# Swapping side chains on a nanobody against a HEAT repeat protein

The target, a HEAT repeat protein from Paenibacillaceae, or possibly one domain of it: MSGTADLDFELKMCGKKVYVTYFELWDKPGFNDRPVREQMRQTGKDEGGIRMCIQAARRIAESGLQREALKVIANSPRVDPAARDKARVLLRS

The starting nanobody: QVQLVESGGGLVQAGGSLRLACIASGRSISTYAMAWFRQAPGKEREFVAAITPKTGRTYYGESVKGRFTISRDNAKNTVYLQMNRLKPEDTAVYFCAAIDLDGDDKDDGFPFDFWGQGTQVTVSS

Predicted complex (target, then binder):
Amino acid sequence: MSGTADLDFELKMCGKKVYVTYFELWDKPGFNDRPVREQMRQTGKDEGGIRMCIQAARRIAESGLQREALKVIANSPRVDPAARDKARVLLRS
Amino acid sequence: QVQLVESGGGLVQAGGSLRLACIASGRSISTYAMAWFRQAPGKEREFVAAITPKTGRTYYGESVKGRFTISRDNAKNTVYLQMNRLKPEDTAVYFCAAIDLDGDDKDDGFPFDFWGQGTQVTVSS
């Protein structure tokens, strides 16, 4: 897809653990960002950081790179093991 | 370590143009994603623009899209922000920031490792 997201950049902007944590809320193009924004606020995350994460997740979804993102996370040795395991579960579906 | 110094800020009338530069020293920025942020008094720091190292893909905040252009010159170790059709609401301190995409992952949302001290842009009506 021409003009697709730079996946390495997007996963840095979002955070690999964060991306997988909220995957079901932002995996589809056009997702509603209100539910995920509210959940992220409850963790004490800064509003600017929340905005950057959601925008990165949206660019991944709009580029059709959701499964490629999961593959990167599943093979990331330094990411939280639970996030890595969830990415692997999501890839089997 | 990389040090970032912004320049080119100043006073400009609405509708005018200004070009900011961010000169990096200490290390080459060729592997860094580079970005501009701005902060007006009493407001949160706002994303303005970013450019990636490998593909040179650019990203813009909604309020500046179509008016601002980010670019990089790796030979001069410098990132630029061309600001056109400036409005009073563009008044802010503008910060250059960098992340090393090959660096360790962070879970917490503001991934930029290095920041400049900022340069003031003031747009008069």

The site took in the target's loop residues T4 to D6, a largely helical stretch from D8 to V18, a patch from K45 to M52, and R59 and R78. The nanobody met it mainly through CDR2 and CDR3. Numbering is sequential along each chain, with no antibody scheme.

All structures were computed, and every change in binding reflects how a structure prediction model scored the interface, not a measurement.

## R57->I

We began in CDR2 with R57->I, which was superior by the score. The arginine had hydrogen-bonded to the backbone of the target's G3 and T4 and rested on A5. Isoleucine lay against T4 and D6 instead, and the binder's A50 reached the target's F9. Compact packing apparently suited this loop better than a long, flexible charge. The swap was kept.

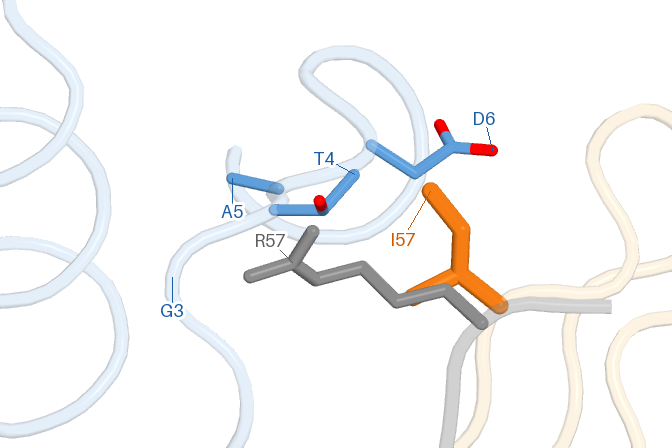
R57->I beside the target's G3 to D6, with the old side chain gray, the new one orange and target residues blue. In every panel, a dashed line is a polar contact in that particular model; the description keeps to bonds found in a majority of the models.

## D107->T

In CDR3, D107->T left predicted binding about level. Contact with the target's K17 gave way to a backbone hydrogen bond with K45, seemingly an even trade. The best design so far stood.

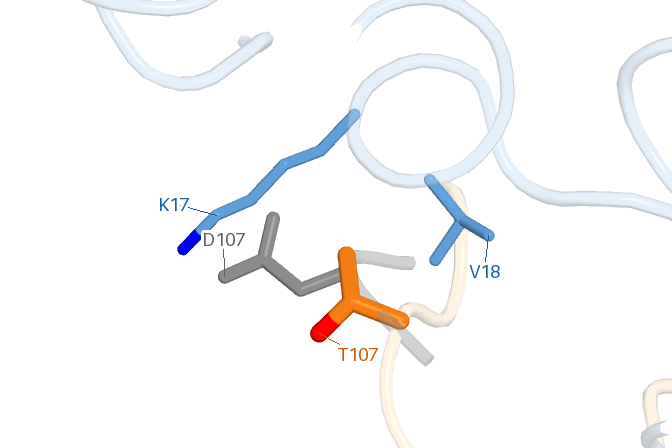
D107->T with the target's K17 and V18.

## K54->R and D107->T

Pairing K54->R in CDR2 with D107->T was predicted to boost binding. K54 had by now only grazed the target's D8, and arginine found no steady partner. T107 brushed V18 and K45, while the binder's framework F47 gained the target's M52. Since D107->T alone was neutral, K54->R or the combination probably mattered, though their own contacts do not show why. Both were carried forward.

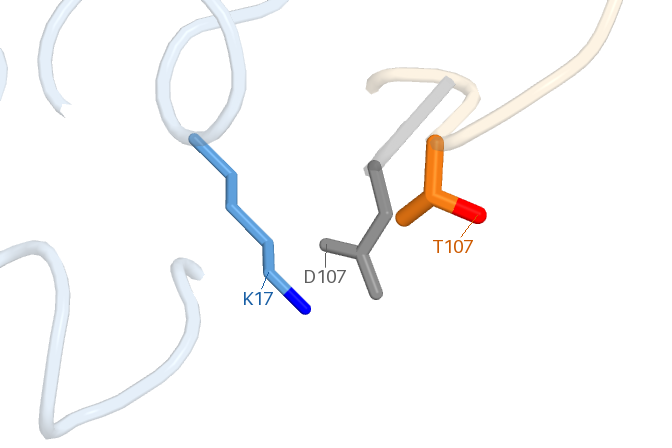
D107->T with the target's K17.

## Y59->M and F112->L

This variant, Y59->M in CDR2 with F112->L in CDR3, was far inferior by the score. Methionine still touched the target's D6 and F9 but could not supply tyrosine's hydrogen bonds to D6 and E10. Leucine lost phenylalanine's hold on F9, M13 and M52, and the pose shifted. Either missing ring could have been responsible.

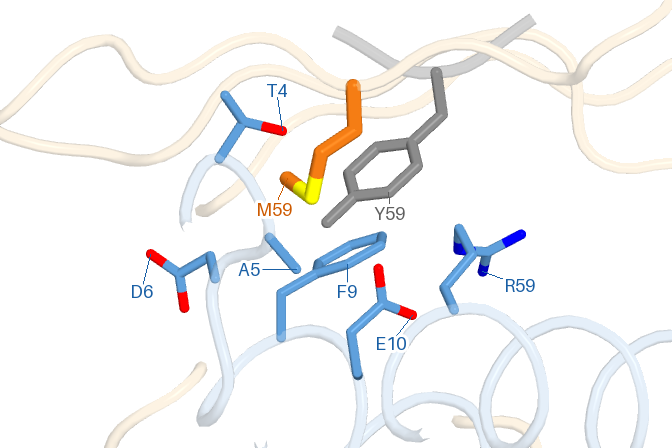
Y59->M among the target's T4, A5, D6, F9, E10 and R59.

## D108->G

The score hardly moved with D108->G in CDR3. Both residues only skimmed the target's K45, so the acid probably contributed little. Nothing was adopted.

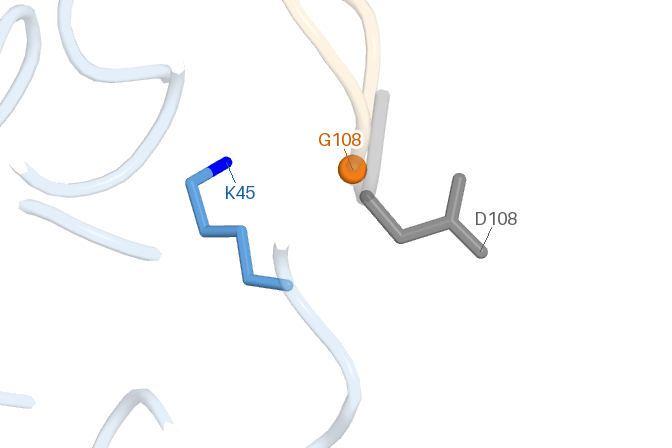
D108->G near the target's K45.

## I99->L

At the base of CDR3, I99->L was predicted to diminish binding. Both isomers lay against the target's K12, so the contacts do not explain the drop. Branching right next to the backbone, which leucine lacks, may help shape the loop.

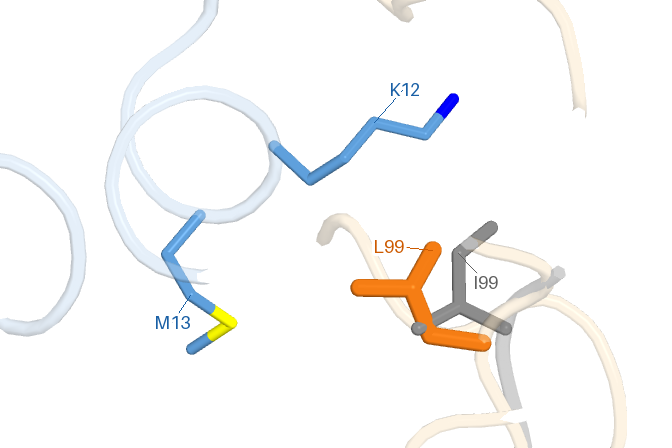
I99->L with the target's K12 and M13.

## I99->P

I99->P was far inferior by the score. Where isoleucine had supported the target's K12, the model could no longer place the binder with confidence. Proline restricts the backbone and has no amide hydrogen, so it may have distorted CDR3.

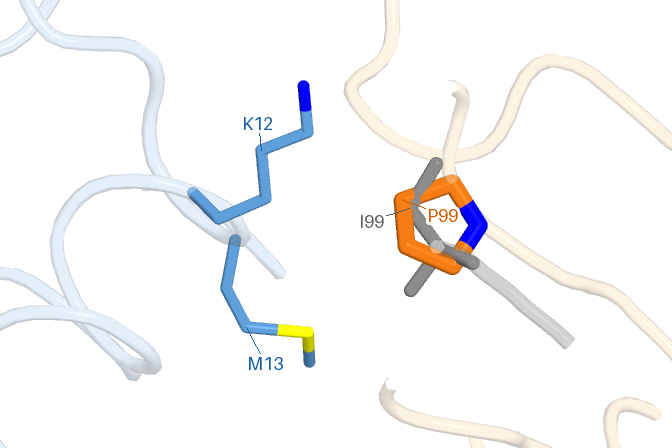
I99->P with the target's K12 and M13.

## L101->I

L101->I, also in CDR3, made no clear difference to predicted binding. Either side chain covered the target's F9 and K12, suggesting that this spot accepted both hydrophobic shapes. Leucine stayed.

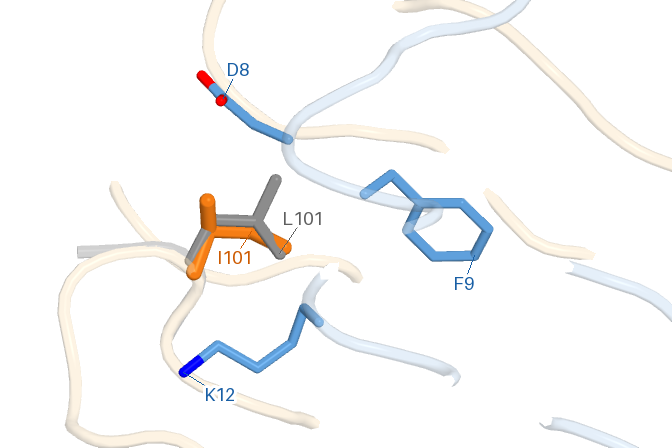
L101->I beside the target's D8, F9 and K12.

## Y59->R and F110->I

Together, Y59->R and the CDR3 swap F110->I scored about even with the best design so far. The new arginine formed a salt bridge with the target's E10, but sat near the like charge of the target's R59. Isoleucine kept the target's G48 and lost G49 and M52, while the binder's D108 picked up K45 and D46. Gains and losses may have cancelled, and neither swap was kept.

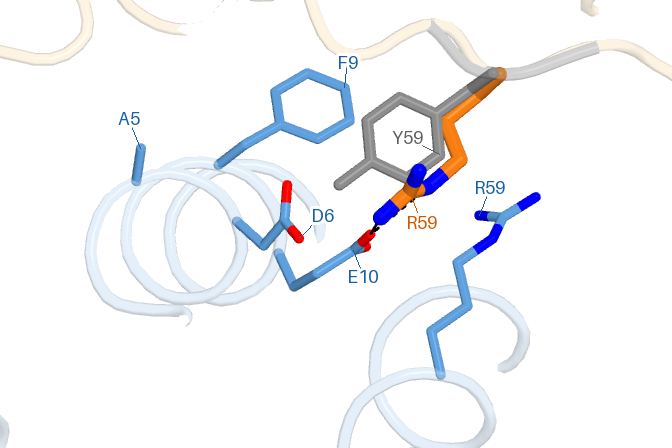
Y59->R among the target's A5, D6, F9, E10 and R59.

## D104->A

With D104->A in CDR3, predicted binding was essentially unchanged. The salt bridge to the target's R78 vanished, but the backbone hydrogen bond to K12 survived, so the bridge appeared dispensable. Aspartate stayed.

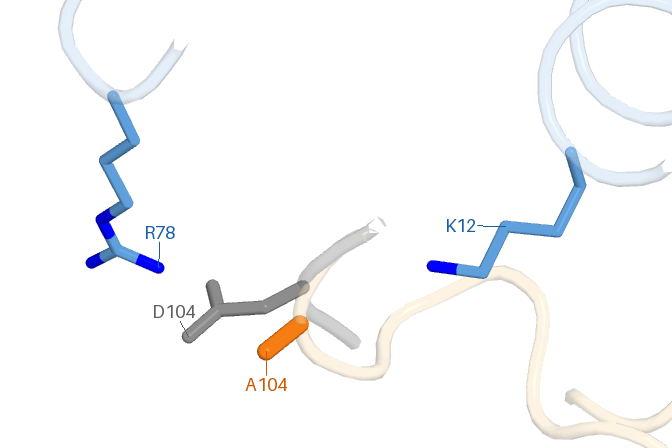
D104->A with the target's K12 and R78.

## T107->S

T107->S was neither superior nor inferior by the score. Threonine had grazed the target's V18 and K45, and serine bonded to K45 through its backbone. The methyl group seemed to matter little, and threonine remained.

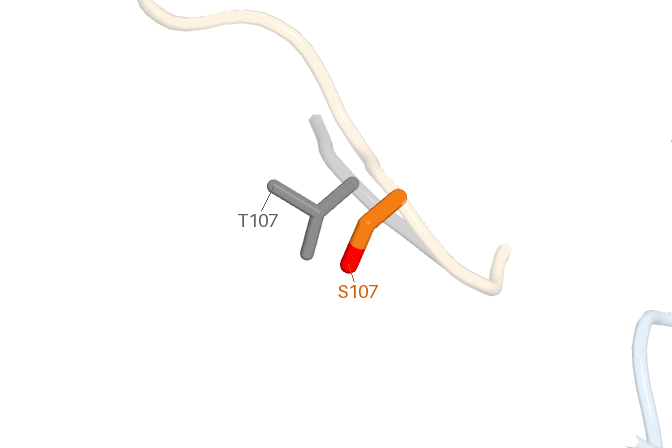
T107->S, with no target residue near enough to be drawn.

## T55->G and D102->K

Combining T55->G in CDR2 with D102->K in CDR3 was predicted to diminish binding sharply. Glycine gave up the hydrogen bond to the target's D6, and the binder's Y59 lost its bond to E10. D102 had sat at the fringe of the target's R78, where lysine found no lasting contact and might have been repelled. The two effects could not be separated.

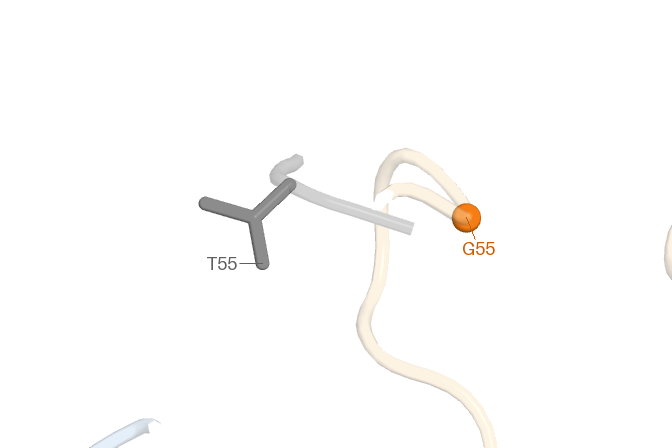
T55->G, with the old binder laid onto the new pose and no target residue near enough to be drawn.

## F112->R

F112->R on its own was far inferior by the score. The ring had nestled among the target's F9, M13 and M52, whereas arginine held none of them. The binder's T55 also lost D6, and its D105 lost the bridge to K12. This greasy patch likely needed a large nonpolar partner, which would fit the earlier leucine variant too.

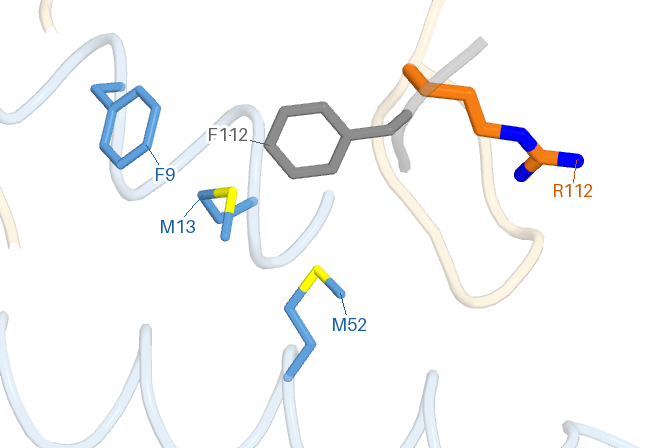
F112->R with the target's F9, M13 and M52.

## G103->F and G109->Q

Predicted binding fell steeply with two CDR3 swaps, G103->F and G109->Q. Position 103 kept its backbone bond to the target's K12, and 109 lost a faint touch on K45. More tellingly, the binder's D105 lost its salt bridges to K12 and K16. One or both glycines may have allowed the bend that positioned it.

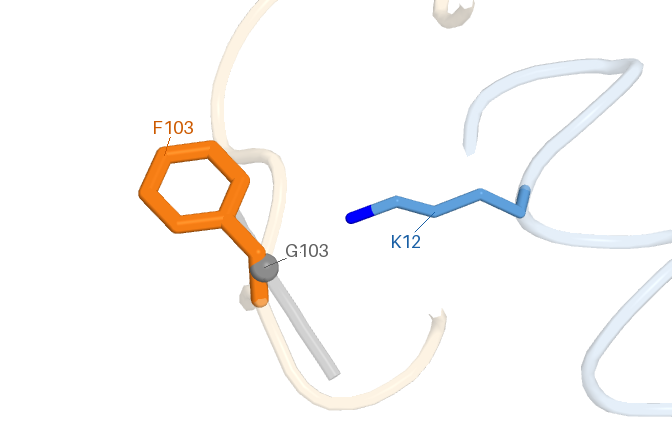
G103->F with the target's K12.

## T55->I

T55->I was inferior by the score. Isoleucine is branched like threonine but has no hydroxyl, and the hydrogen bond to the target's D6 disappeared. The binder's T52 took up a bond to D6, apparently without making up the loss.

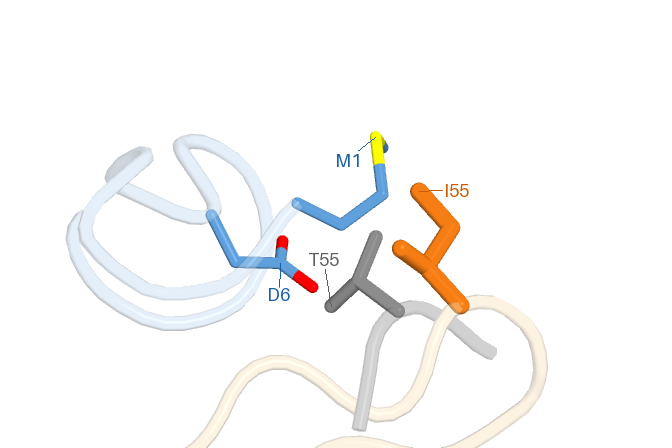
T55->I near the target's M1 and D6.

## I57->S and T107->S

The pair I57->S and T107->S was predicted to diminish binding. S57 only brushed the target's T4 and D6, where isoleucine had sat firmly, and S107 again bonded to K45. Because T107->S alone was neutral, the lost packing at 57 was the likelier cause.

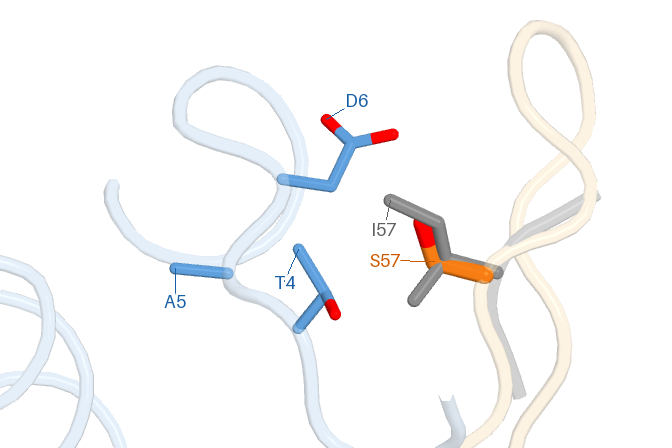
I57->S beside the target's T4, A5 and D6.

## D105->H and F110->I

In CDR3, D105->H with F110->I proved inferior by the score. Histidine could not replace the salt bridges to the target's K12 and K16, and isoleucine again let go of G49 and M52. F110->I had appeared in a neutral pair, which pointed toward the lost charge, though neither swap was tested alone.

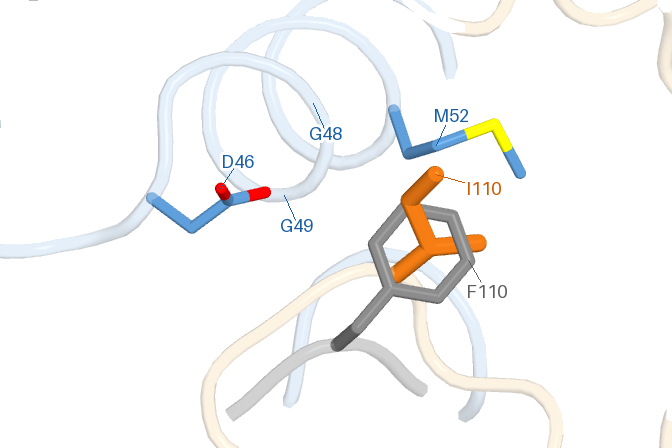
F110->I with the target's D46, G48, G49 and M52.

## I99->V

I99->V was predicted to boost binding, and it was kept. Valine still lay against the target's K12, and the binder's D105 gained contact with G15. Unlike leucine and proline, valine shares isoleucine's branching next to the backbone, and its smaller size may have let the loop settle.

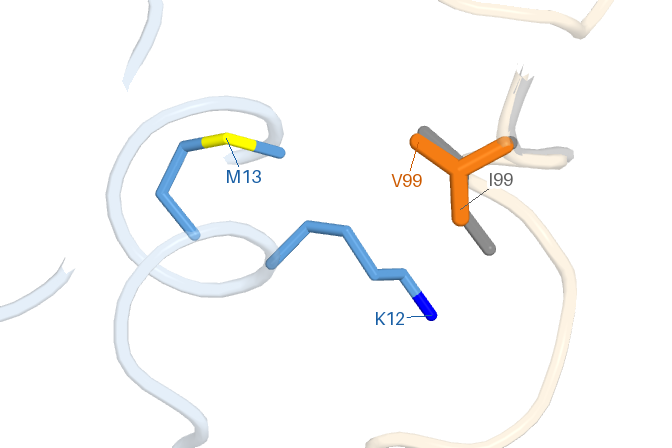
I99->V with the target's K12 and M13.

## The final design

That variant was the overall best, carrying K54->R, R57->I, I99->V and D107->T. It was far superior to the start by the score, and its interface was predicted with confidence.

Its sequence: QVQLVESGGGLVQAGGSLRLACIASGRSISTYAMAWFRQAPGKEREFVAAITPRTGITYYGESVKGRFTISRDNAKNTVYLQMNRLKPEDTAVYFCAAVDLDGDDKTDGFPFDFWGQGTQVTVSS

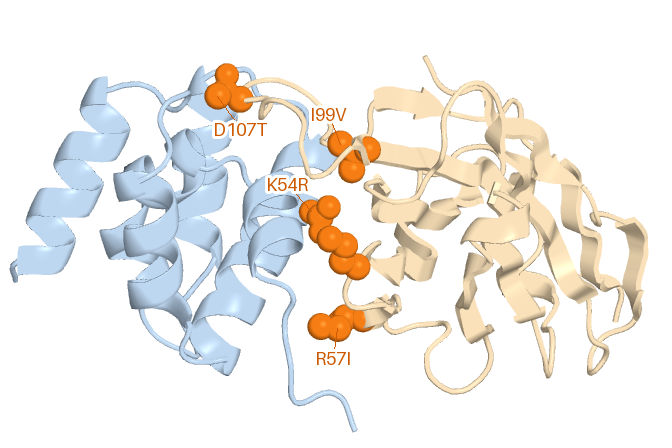
The final complex, with the target pale blue, the binder pale orange and side chains that differ from the start as orange spheres.

## What this target wants from a binder

The predictions favored nonpolar cover for the target's F9, M13 and M52. In the final model, the binder's A33, A50, Y59 and L101 surrounded F9, while F37, F110, P111 and F112 covered the methionines. Phenylalanine at 112 looked especially important.

Along the target's T4 to D6 loop, they favored isoleucine at binder position 57 and a hydroxyl at 55, with Y59 bonding to D6 and E10. Around the target's K12 and K16, they favored a small, branched valine at 99, backbone bonds from 103 and 104, and probably an acid at 105. Binder positions 104, 107 and 108 tolerated the side chains tried, and 101 accepted isoleucine.

The swaps to avoid, by these predictions, were a charge at 112, leucine or proline at 99, loss of the hydroxyl at 55, probably serine at 57, and replacing the glycines at 103 and 109 together with bulky residues.